The target was a DUF4170 domain-containing protein from Pseudomonadota. Its binding site combined a helical surface rich in aromatic side chains, a neighboring strand, and loops bearing acidic residues. The binder was a 68-residue miniprotein that met this site with two helices.

Target sequence: MAKTFWVVGGEYADTDFIMIAGGGAPERHGPFAAYDDAKDEWARLSWEHIDDAHVRYTIDTEDARAYWVVGGEYADTGFVDMASGQQEERYGPFQSYKEAQALWQQMSWKHIDDAHVRYRIDHV

Starting binder: NEMAMRKFLMGLLEEIQYLHYLQLEIVAKADGPFTDEQRAAYDFYAEQKKKLNAIFVYYAIELRKAKQ

Co-folded model of the target and the binder:
């Protein structure tokens, strides 16, 4: 399994560091084959912005596979077969679990009142 | 002083990133949904990160004020 490293982040809307200010995708610096090279870039960016409370960078790892948010409306609450006329929804690829998790959370809240709608995160 | 505060803040970020790395290892080992043990460890690291983040944010704001 080949792993690469990325330095991911930027200026976030608040200090939970989930949503980028203005709603865009976070910066992605890389890829790096070696963790230590990613760590050097992470440190450079972190020092540059150390007094900016809304700026955060993390070192993320990615294998050759990607993360997907998968689901939709199922036929029943067993969540195996899709409802009639529905196809499995797939959102991605996401290069990190955190990106997939953000969308999963958003979709789950959007459909919280629908007992037949369910999403999961697949790593394929 | 300013350099001491900057080093303290950077130390907080180093610890937060280490906890993040531990969470990434759990995700990489997971085969489907987390086991109870994996979920407990992941959530524990997340809670520690949250505490450190609160400390970081407080002092990063103070550092910025001191520079203005």
């Amino acid at each position: 399994m080949a792993k690469t490293f990325w330095v991911v982040g930027g200026e976030y809307a608040d200090t939970d560091f989930i949503m980028i200010a203005g709603g865009g995708a976070p910066e992605r610096h890389g890829p790096f084959a070696a963790y230590d090279d990613a760590k050097d870039e992470w440190a450079r960016l972190s020092w540059e912005h150390i007094d900016d409370a809304h700026v955060r960078y993390t070192i993320d790892t990615e294998d050759a596979r990607a993360y997907w948010v998968v689901g939709g409306e199922y036929a029943d609450t067993g969540f195996v077969d899709m409802a009639s006329g529905q196809q499995e929804e797939r959102y991605g690829p996401f290069q990190s679990y955190k990106e997939a998790q953000a969308l999963w959370q958003q979709m789950s809240w959007k459909h919280i009142d629908d007992a037949h709608v369910r999403y999961r995160i697949d790593h394929v | 002083n300013e350099m001491a505060m900057r080093k303290f803040l950077m130390g907080l970020l180093e610890e937060i990133q280490y906890l993040h790395y531990l969470q990434l290892e759990i995700v990489a080992k997971a085969d489907g949904p987390f086991t109870d043990e994996q979920r407990a460890a992941y959530d524990f690291y997340a809670e520690q990160k949250k505490k450190l983040n609160a400390i970081f944010v407080y002092y990063a704001i103070e550092l910025r004020k001191a520079k203005q």

All structures and outcomes here were computed by prediction, and none was measured in an experiment. Every substitution was made in the binder, on the best design so far.

## Mutant 1

Leucine 24 to phenylalanine was paired with valine 57 to leucine. The original side chains rested on the target's Asp60 and Thr15, respectively. This form of the binder was predicted to grip the target less tightly. No reliable binding pose emerged, so contacts could not explain the loss.

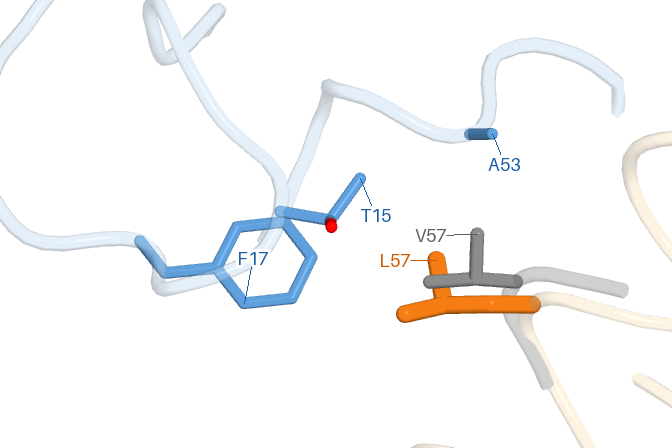
Valine 57 to leucine, with the old side chain gray, the new one orange, and target residues Thr15, Phe17 and Ala53 blue. Each close-up shows one of several predicted models, with close polar atoms joined by dashes; the description keeps to bonds found in a majority of the models.

## Mutant 2

Methionine 10 to phenylalanine came with tyrosine 21 to glutamate. In the first helix, Met10 lay against the target's Trp42, Ala43, Ser46, Trp47 and Ile50, and Tyr21 against its Tyr35. The binder bearing both was predicted to engage the target far more tightly than the starting design, and both were kept.

Phe10 covered the same patch, where a rigid ring plausibly suited the tryptophans, and Glu21 added a hydrogen bond to Tyr35. Either could have outweighed the loss of a salt bridge between binder Glu14 and target Lys39.

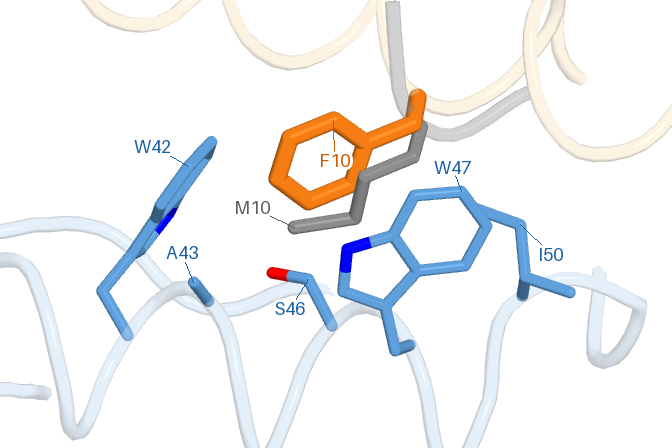
Methionine 10 to phenylalanine, with target Trp42, Ala43, Ser46, Trp47 and Ile50.

## Mutant 3

Glutamate 21 to methionine accompanied valine 57 to phenylalanine. Glu21 had hydrogen-bonded to the target's Tyr35, and Val57 had touched its Thr15. Predicted affinity was severely compromised. Met21 lay on Tyr35 and Ile59 without the hydrogen bond, Phe57 spread onto the target's Phe17 and Ala53, and the binder shifted. The added greasy surface apparently could not compensate.

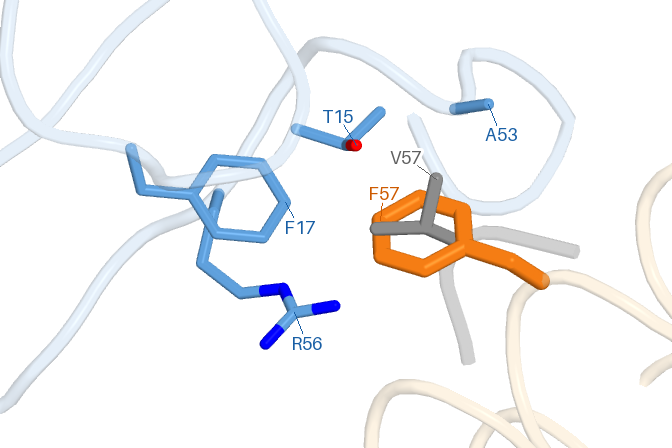
Valine 57 to phenylalanine, with target Thr15, Phe17, Ala53 and Arg56.

## Mutant 4

The substitution was leucine 24 to glutamine, at a first-helix position that by then only grazed the target's Ile59, Asp60, Thr61 and Ala64. The glutamine form was predicted to grip more tightly and was carried forward. Its amide hydrogen-bonded to the backbone of Ile59 and Thr61, probably satisfying polar groups along the strand that leucine could not.

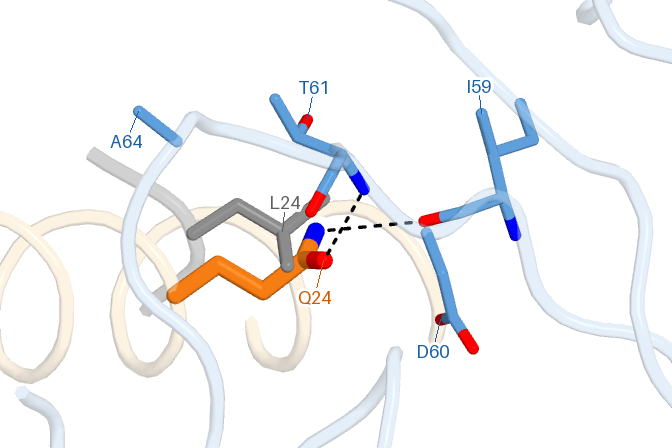
Leucine 24 to glutamine, with target Ile59, Asp60, Thr61 and Ala64.

## Mutant 5

Alanine 28 to glutamate altered a residue with a backbone hydrogen bond to the target's Arg65. The binder bearing it was expected to engage about as tightly as the best design so far, and it was not retained. Glu28 formed a salt bridge with the target's Lys3 instead, perhaps an even exchange.

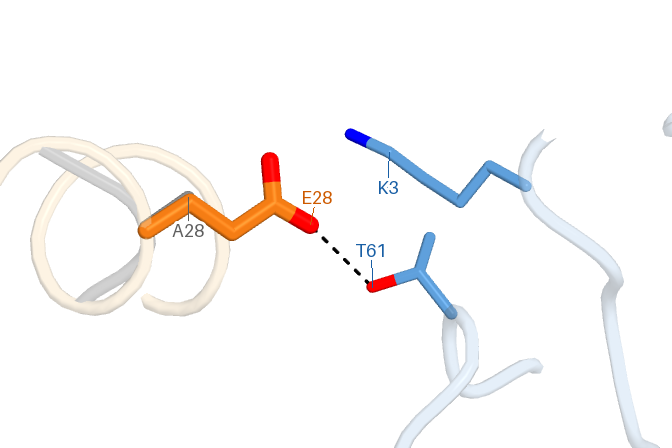
Alanine 28 to glutamate, with target Lys3 and Thr61.

## Mutant 6

Glutamine 17 to leucine was combined with histidine 20 to methionine. Gln17 had touched the target's Trp42, Thr58 and Ile59 and hydrogen-bonded to the Ile59 backbone; His20 had touched Thr58 and hydrogen-bonded to Asp60. Computed affinity fell sharply. Both replacements still touched the target, but their hydrogen bonds were gone, the pose moved, and binder Gln24 lost its backbone bonds. The strand seemed to need polar partners.

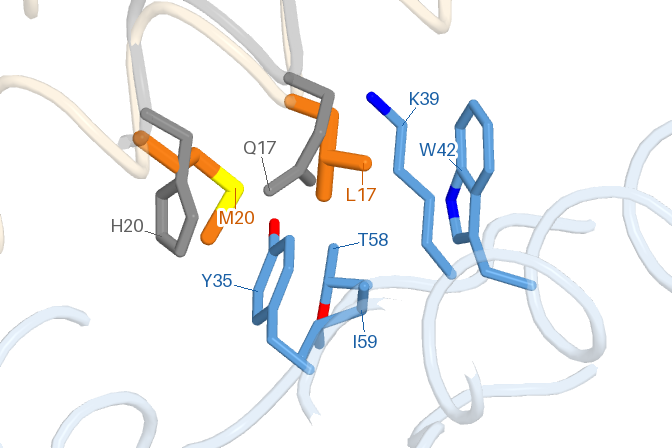
Glutamine 17 to leucine and histidine 20 to methionine, with target Tyr35, Lys39, Trp42, Thr58 and Ile59.

## Mutant 7

Histidine 20 to aspartate and valine 57 to isoleucine replaced residues contacting the target's Thr58 and Asp60, and its Thr15, respectively. This form was predicted to grip far less tightly. Ile57 still touched Thr15, but Asp20 paired with the target's Lys98 and Gln101, and binder Gln17 lost its backbone bond. Repulsion from Asp60 may have disturbed the helix's seating.

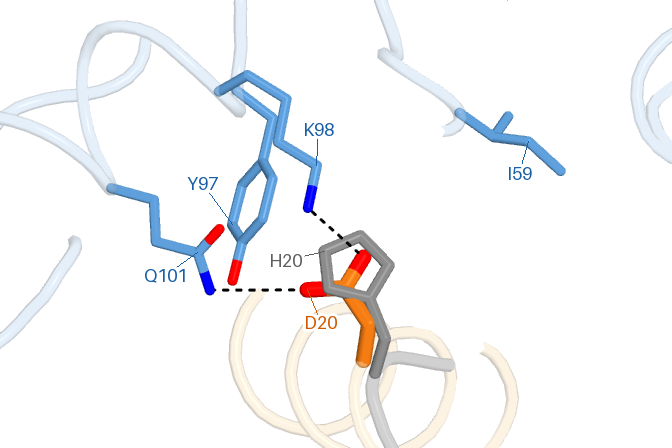
Histidine 20 to aspartate, with target Ile59, Tyr97, Lys98 and Gln101.

## Mutant 8

Phenylalanine 56 to histidine was joined by lysine 67 to arginine, both in the second helix. Phe56 had leaned on the target's Ile50, and Lys67 had formed a salt bridge with its Asp51. The modelled binder engaged far less tightly than the best design so far. Arg67 preserved the bridge, whereas His56 left Ile50 to hydrogen-bond with the target's Arg56, possibly a poor trade for hydrophobic packing.

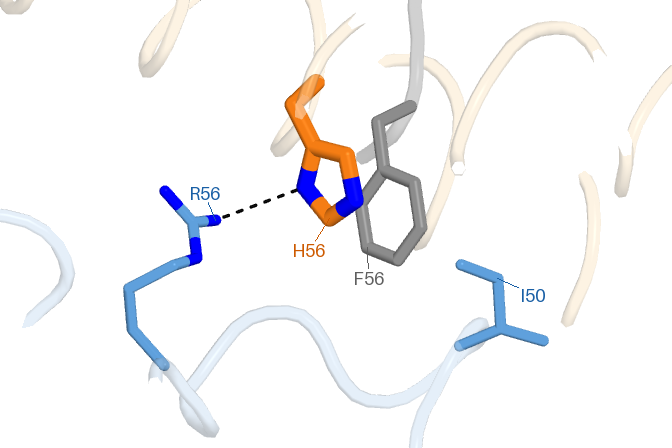
Phenylalanine 56 to histidine, with target Ile50 and Arg56.

## Mutant 9

Histidine 20 to glutamate came with alanine 60 to proline. His20 had contacted the target's Thr58 and Asp60, and Ala60 its Asp51 and Ala53. Predicted affinity was greatly reduced. The pose shifted, Glu20 paired with the target's Lys98, and Pro60 retained only Ala53. Either an acid near Asp60 or a proline straining the second helix could have been responsible.

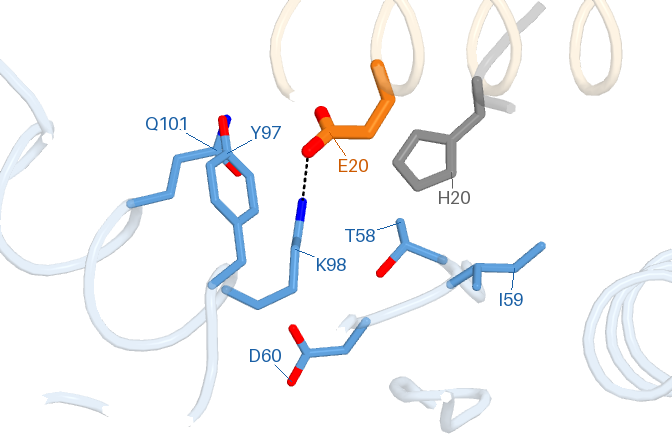
Histidine 20 to glutamate, with target Thr58, Ile59, Asp60, Tyr97, Lys98 and Gln101.

## Mutant 10

Lysine 7 to glutamate was paired with isoleucine 61 to arginine. Lys7 had only brushed the target's Trp47, while Ile61 rested on its Ala53. This form was predicted to grip more tightly and became the best design so far. Glu7 remained peripheral, and Arg61 kept Ala53 while hydrogen-bonding to the target's His54. A long, basic side chain plausibly suited this acidic loop, although neither substitution was tested alone.

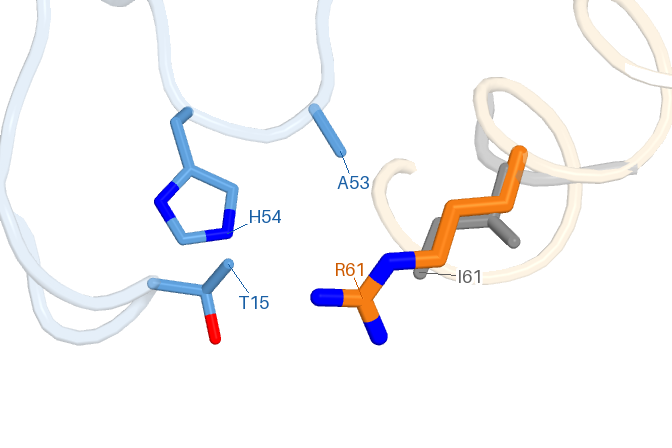
Isoleucine 61 to arginine, with target Thr15, Ala53 and His54.

## Mutant 11

Lysine 67 to arginine was now made by itself, at the salt bridge with the target's Asp51. The binder bearing it was predicted to engage about as tightly as the best design so far, and lysine stayed. The bridge persisted, suggesting that either positive side chain served and that His56 had caused the loss in mutant 8.

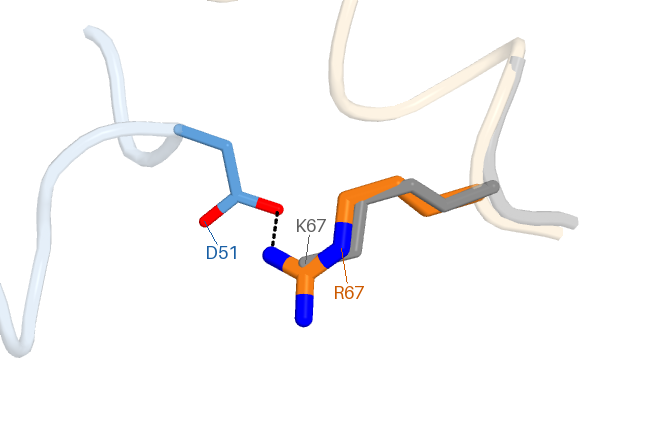
Lysine 67 to arginine, with target Asp51.

## Mutant 12

Glutamine 24 to asparagine shortened the side chain that bonded to the backbone of the target's Ile59 and Thr61. Expected affinity was compromised. Asn24 made neither bond and merely skimmed the target's Asp60. With one methylene fewer, the same amide evidently could not reach the strand.

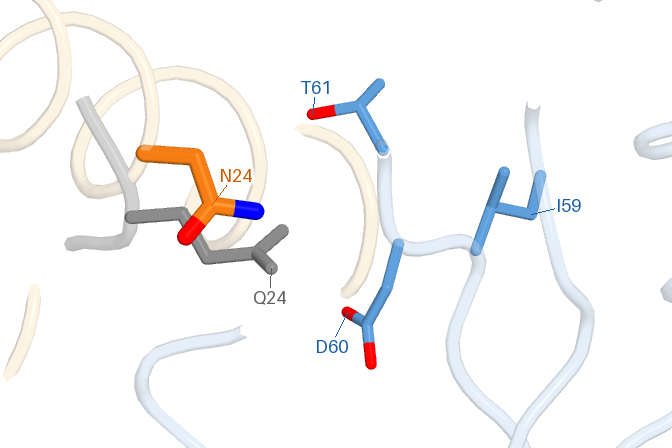
Glutamine 24 to asparagine, with target Ile59, Asp60 and Thr61.

## Mutant 13

Isoleucine 16 to proline changed a first-helix residue that scarcely met the target's Arg56. The proline form was predicted to grip far less tightly. Contacts were essentially unchanged and offered no explanation. Proline lacks the backbone hydrogen that a helix needs, so it probably destabilized the segment presenting binder Leu13, Gln17 and His20.

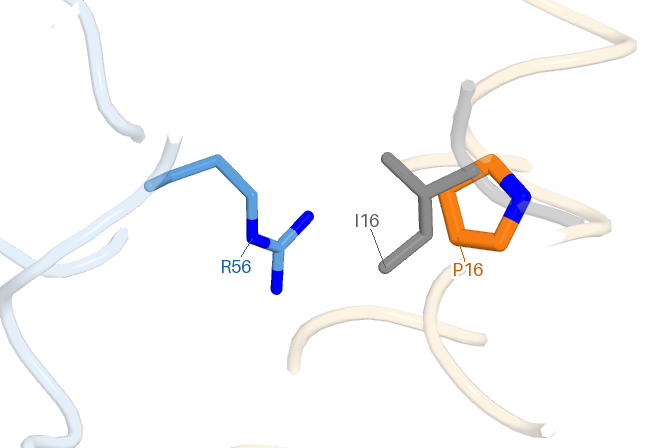
Isoleucine 16 to proline, with target Arg56.

## Mutant 14

Phenylalanine 10 to valine accompanied phenylalanine 56 to glutamine. Phe10 had covered the target's Trp42, Ala43, Ser46 and Trp47, and Phe56 its Ile50. The binder bearing both was computed to engage far less tightly than the best design so far. Val10 reached only Trp47 and Ile50, while Gln56, like histidine before it, turned to the target's Arg56. Lost hydrophobic coverage at either position was a likely cause.

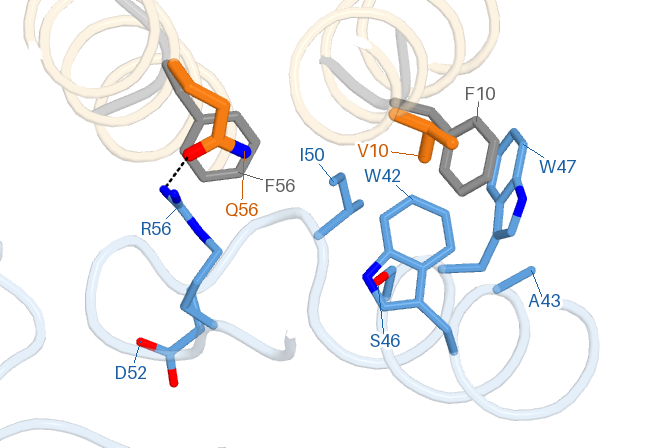
Phenylalanine 10 to valine and phenylalanine 56 to glutamine, with target Trp42, Ala43, Ser46, Trp47, Ile50, Asp52 and Arg56.

## Mutant 15

Leucine 13 to tyrosine enlarged a first-helix side chain lying against the target's Trp42 and Arg56. Predicted affinity declined. Tyr13 added contacts with the target's Ser46 and Ile50 and a hydrogen bond to its Val55 backbone, but binder Gln17 lost touch with Thr58. The ring may have crowded a space better fitted to leucine.

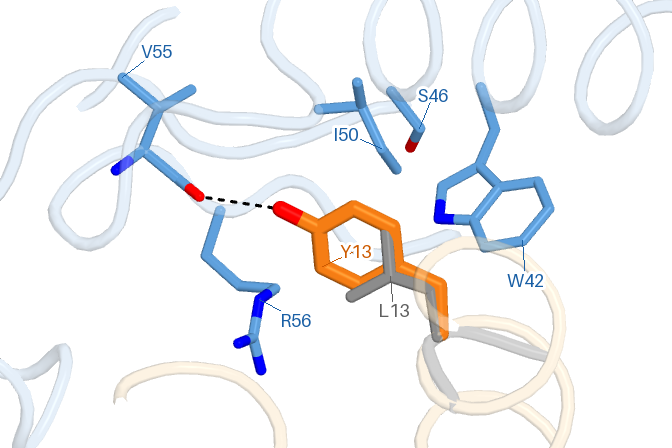
Leucine 13 to tyrosine, with target Trp42, Ser46, Ile50, Val55 and Arg56.

## Mutant 16

Arginine 6 to leucine was combined with asparagine 53 to phenylalanine. Arg6 had lain on the target's Trp47 and Ile50; Asn53 had touched its Phe17 and hydrogen-bonded to its Arg56. This form was predicted to grip less tightly. Leu6 and Phe53 kept those neighbors, but the hydrogen bond disappeared and binder Lys49 came close to Arg56. The target's arginine may have suffered from exchanging a polar partner for a like charge.

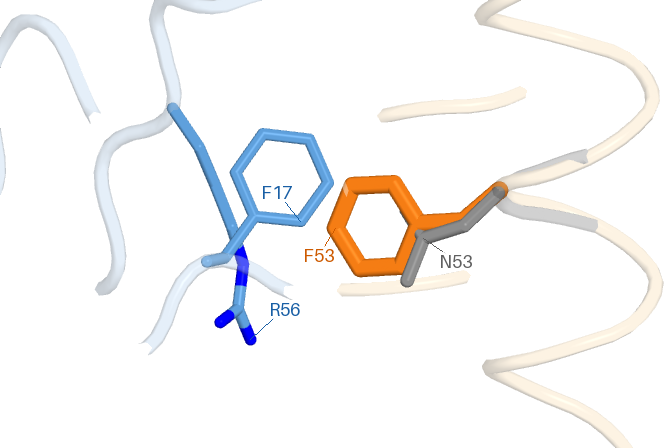
Asparagine 53 to phenylalanine, with target Phe17 and Arg56.

## Mutant 17

Glutamine 24 to phenylalanine came with asparagine 53 to tryptophan. Gln24 had hydrogen-bonded to the target's Ile59 and Thr61 backbone, and Asn53 to its Arg56. The binder bearing both was predicted to engage far less tightly than the best design so far. Phe24 rested on Thr61 and Trp53 on the target's Phe17 and Arg56, which binder Lys49 again approached. Aromatic packing apparently could not replace the lost hydrogen bonds.

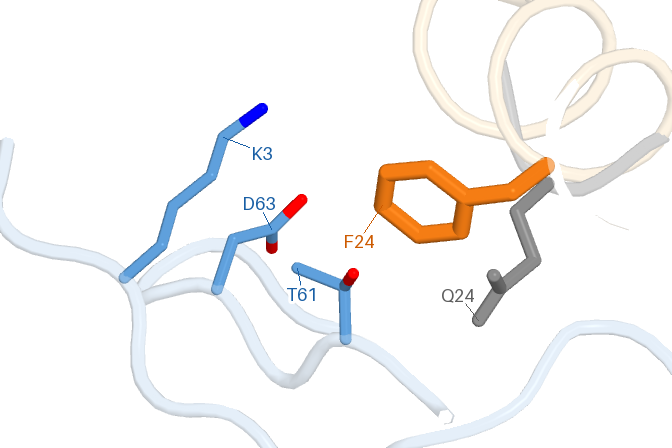
Glutamine 24 to phenylalanine, with target Lys3, Thr61 and Asp63.

## What the predictions favored

The best design overall was mutant 10, which carried Glu7, Phe10, Glu21, Gln24 and Arg61. It had a confidently modelled interface and was predicted to bind far more tightly than the starting design.

Final binder: NEMAMREFLFGLLEEIQYLHELQQEIVAKADGPFTDEQRAAYDFYAEQKKKLNAIFVYYARELRKAKQ

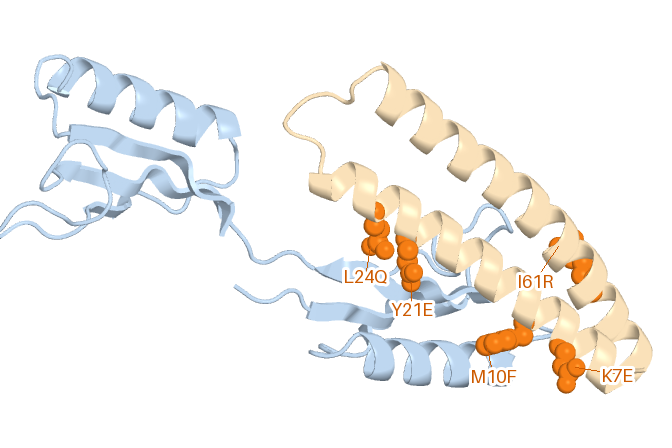
The final complex, with the target pale blue, the binder pale orange, and side chains that differ from the start as orange spheres.

The predictions favored hydrophobic side chains over the target's Trp42, Trp47 and Ile50, with phenylalanine at binder positions 10 and 56 and leucine at 13. Along the target's strand and nearby Tyr35, they favored hydrogen-bonding groups at binder Gln17, His20, Glu21 and Gln24, the last needing its full length. In the second helix, they favored Asn53 facing the target's Arg56, and positive side chains at 61, 64 and 67 beside the loop from Asp51 to His54.

They disfavored helical prolines, acids at binder position 20, a bulky ring at 13, and greasy replacements for hydrogen-bonding residues. Larger residues at binder position 57 also fared poorly, although, like many of these substitutions, they were tested only in pairs.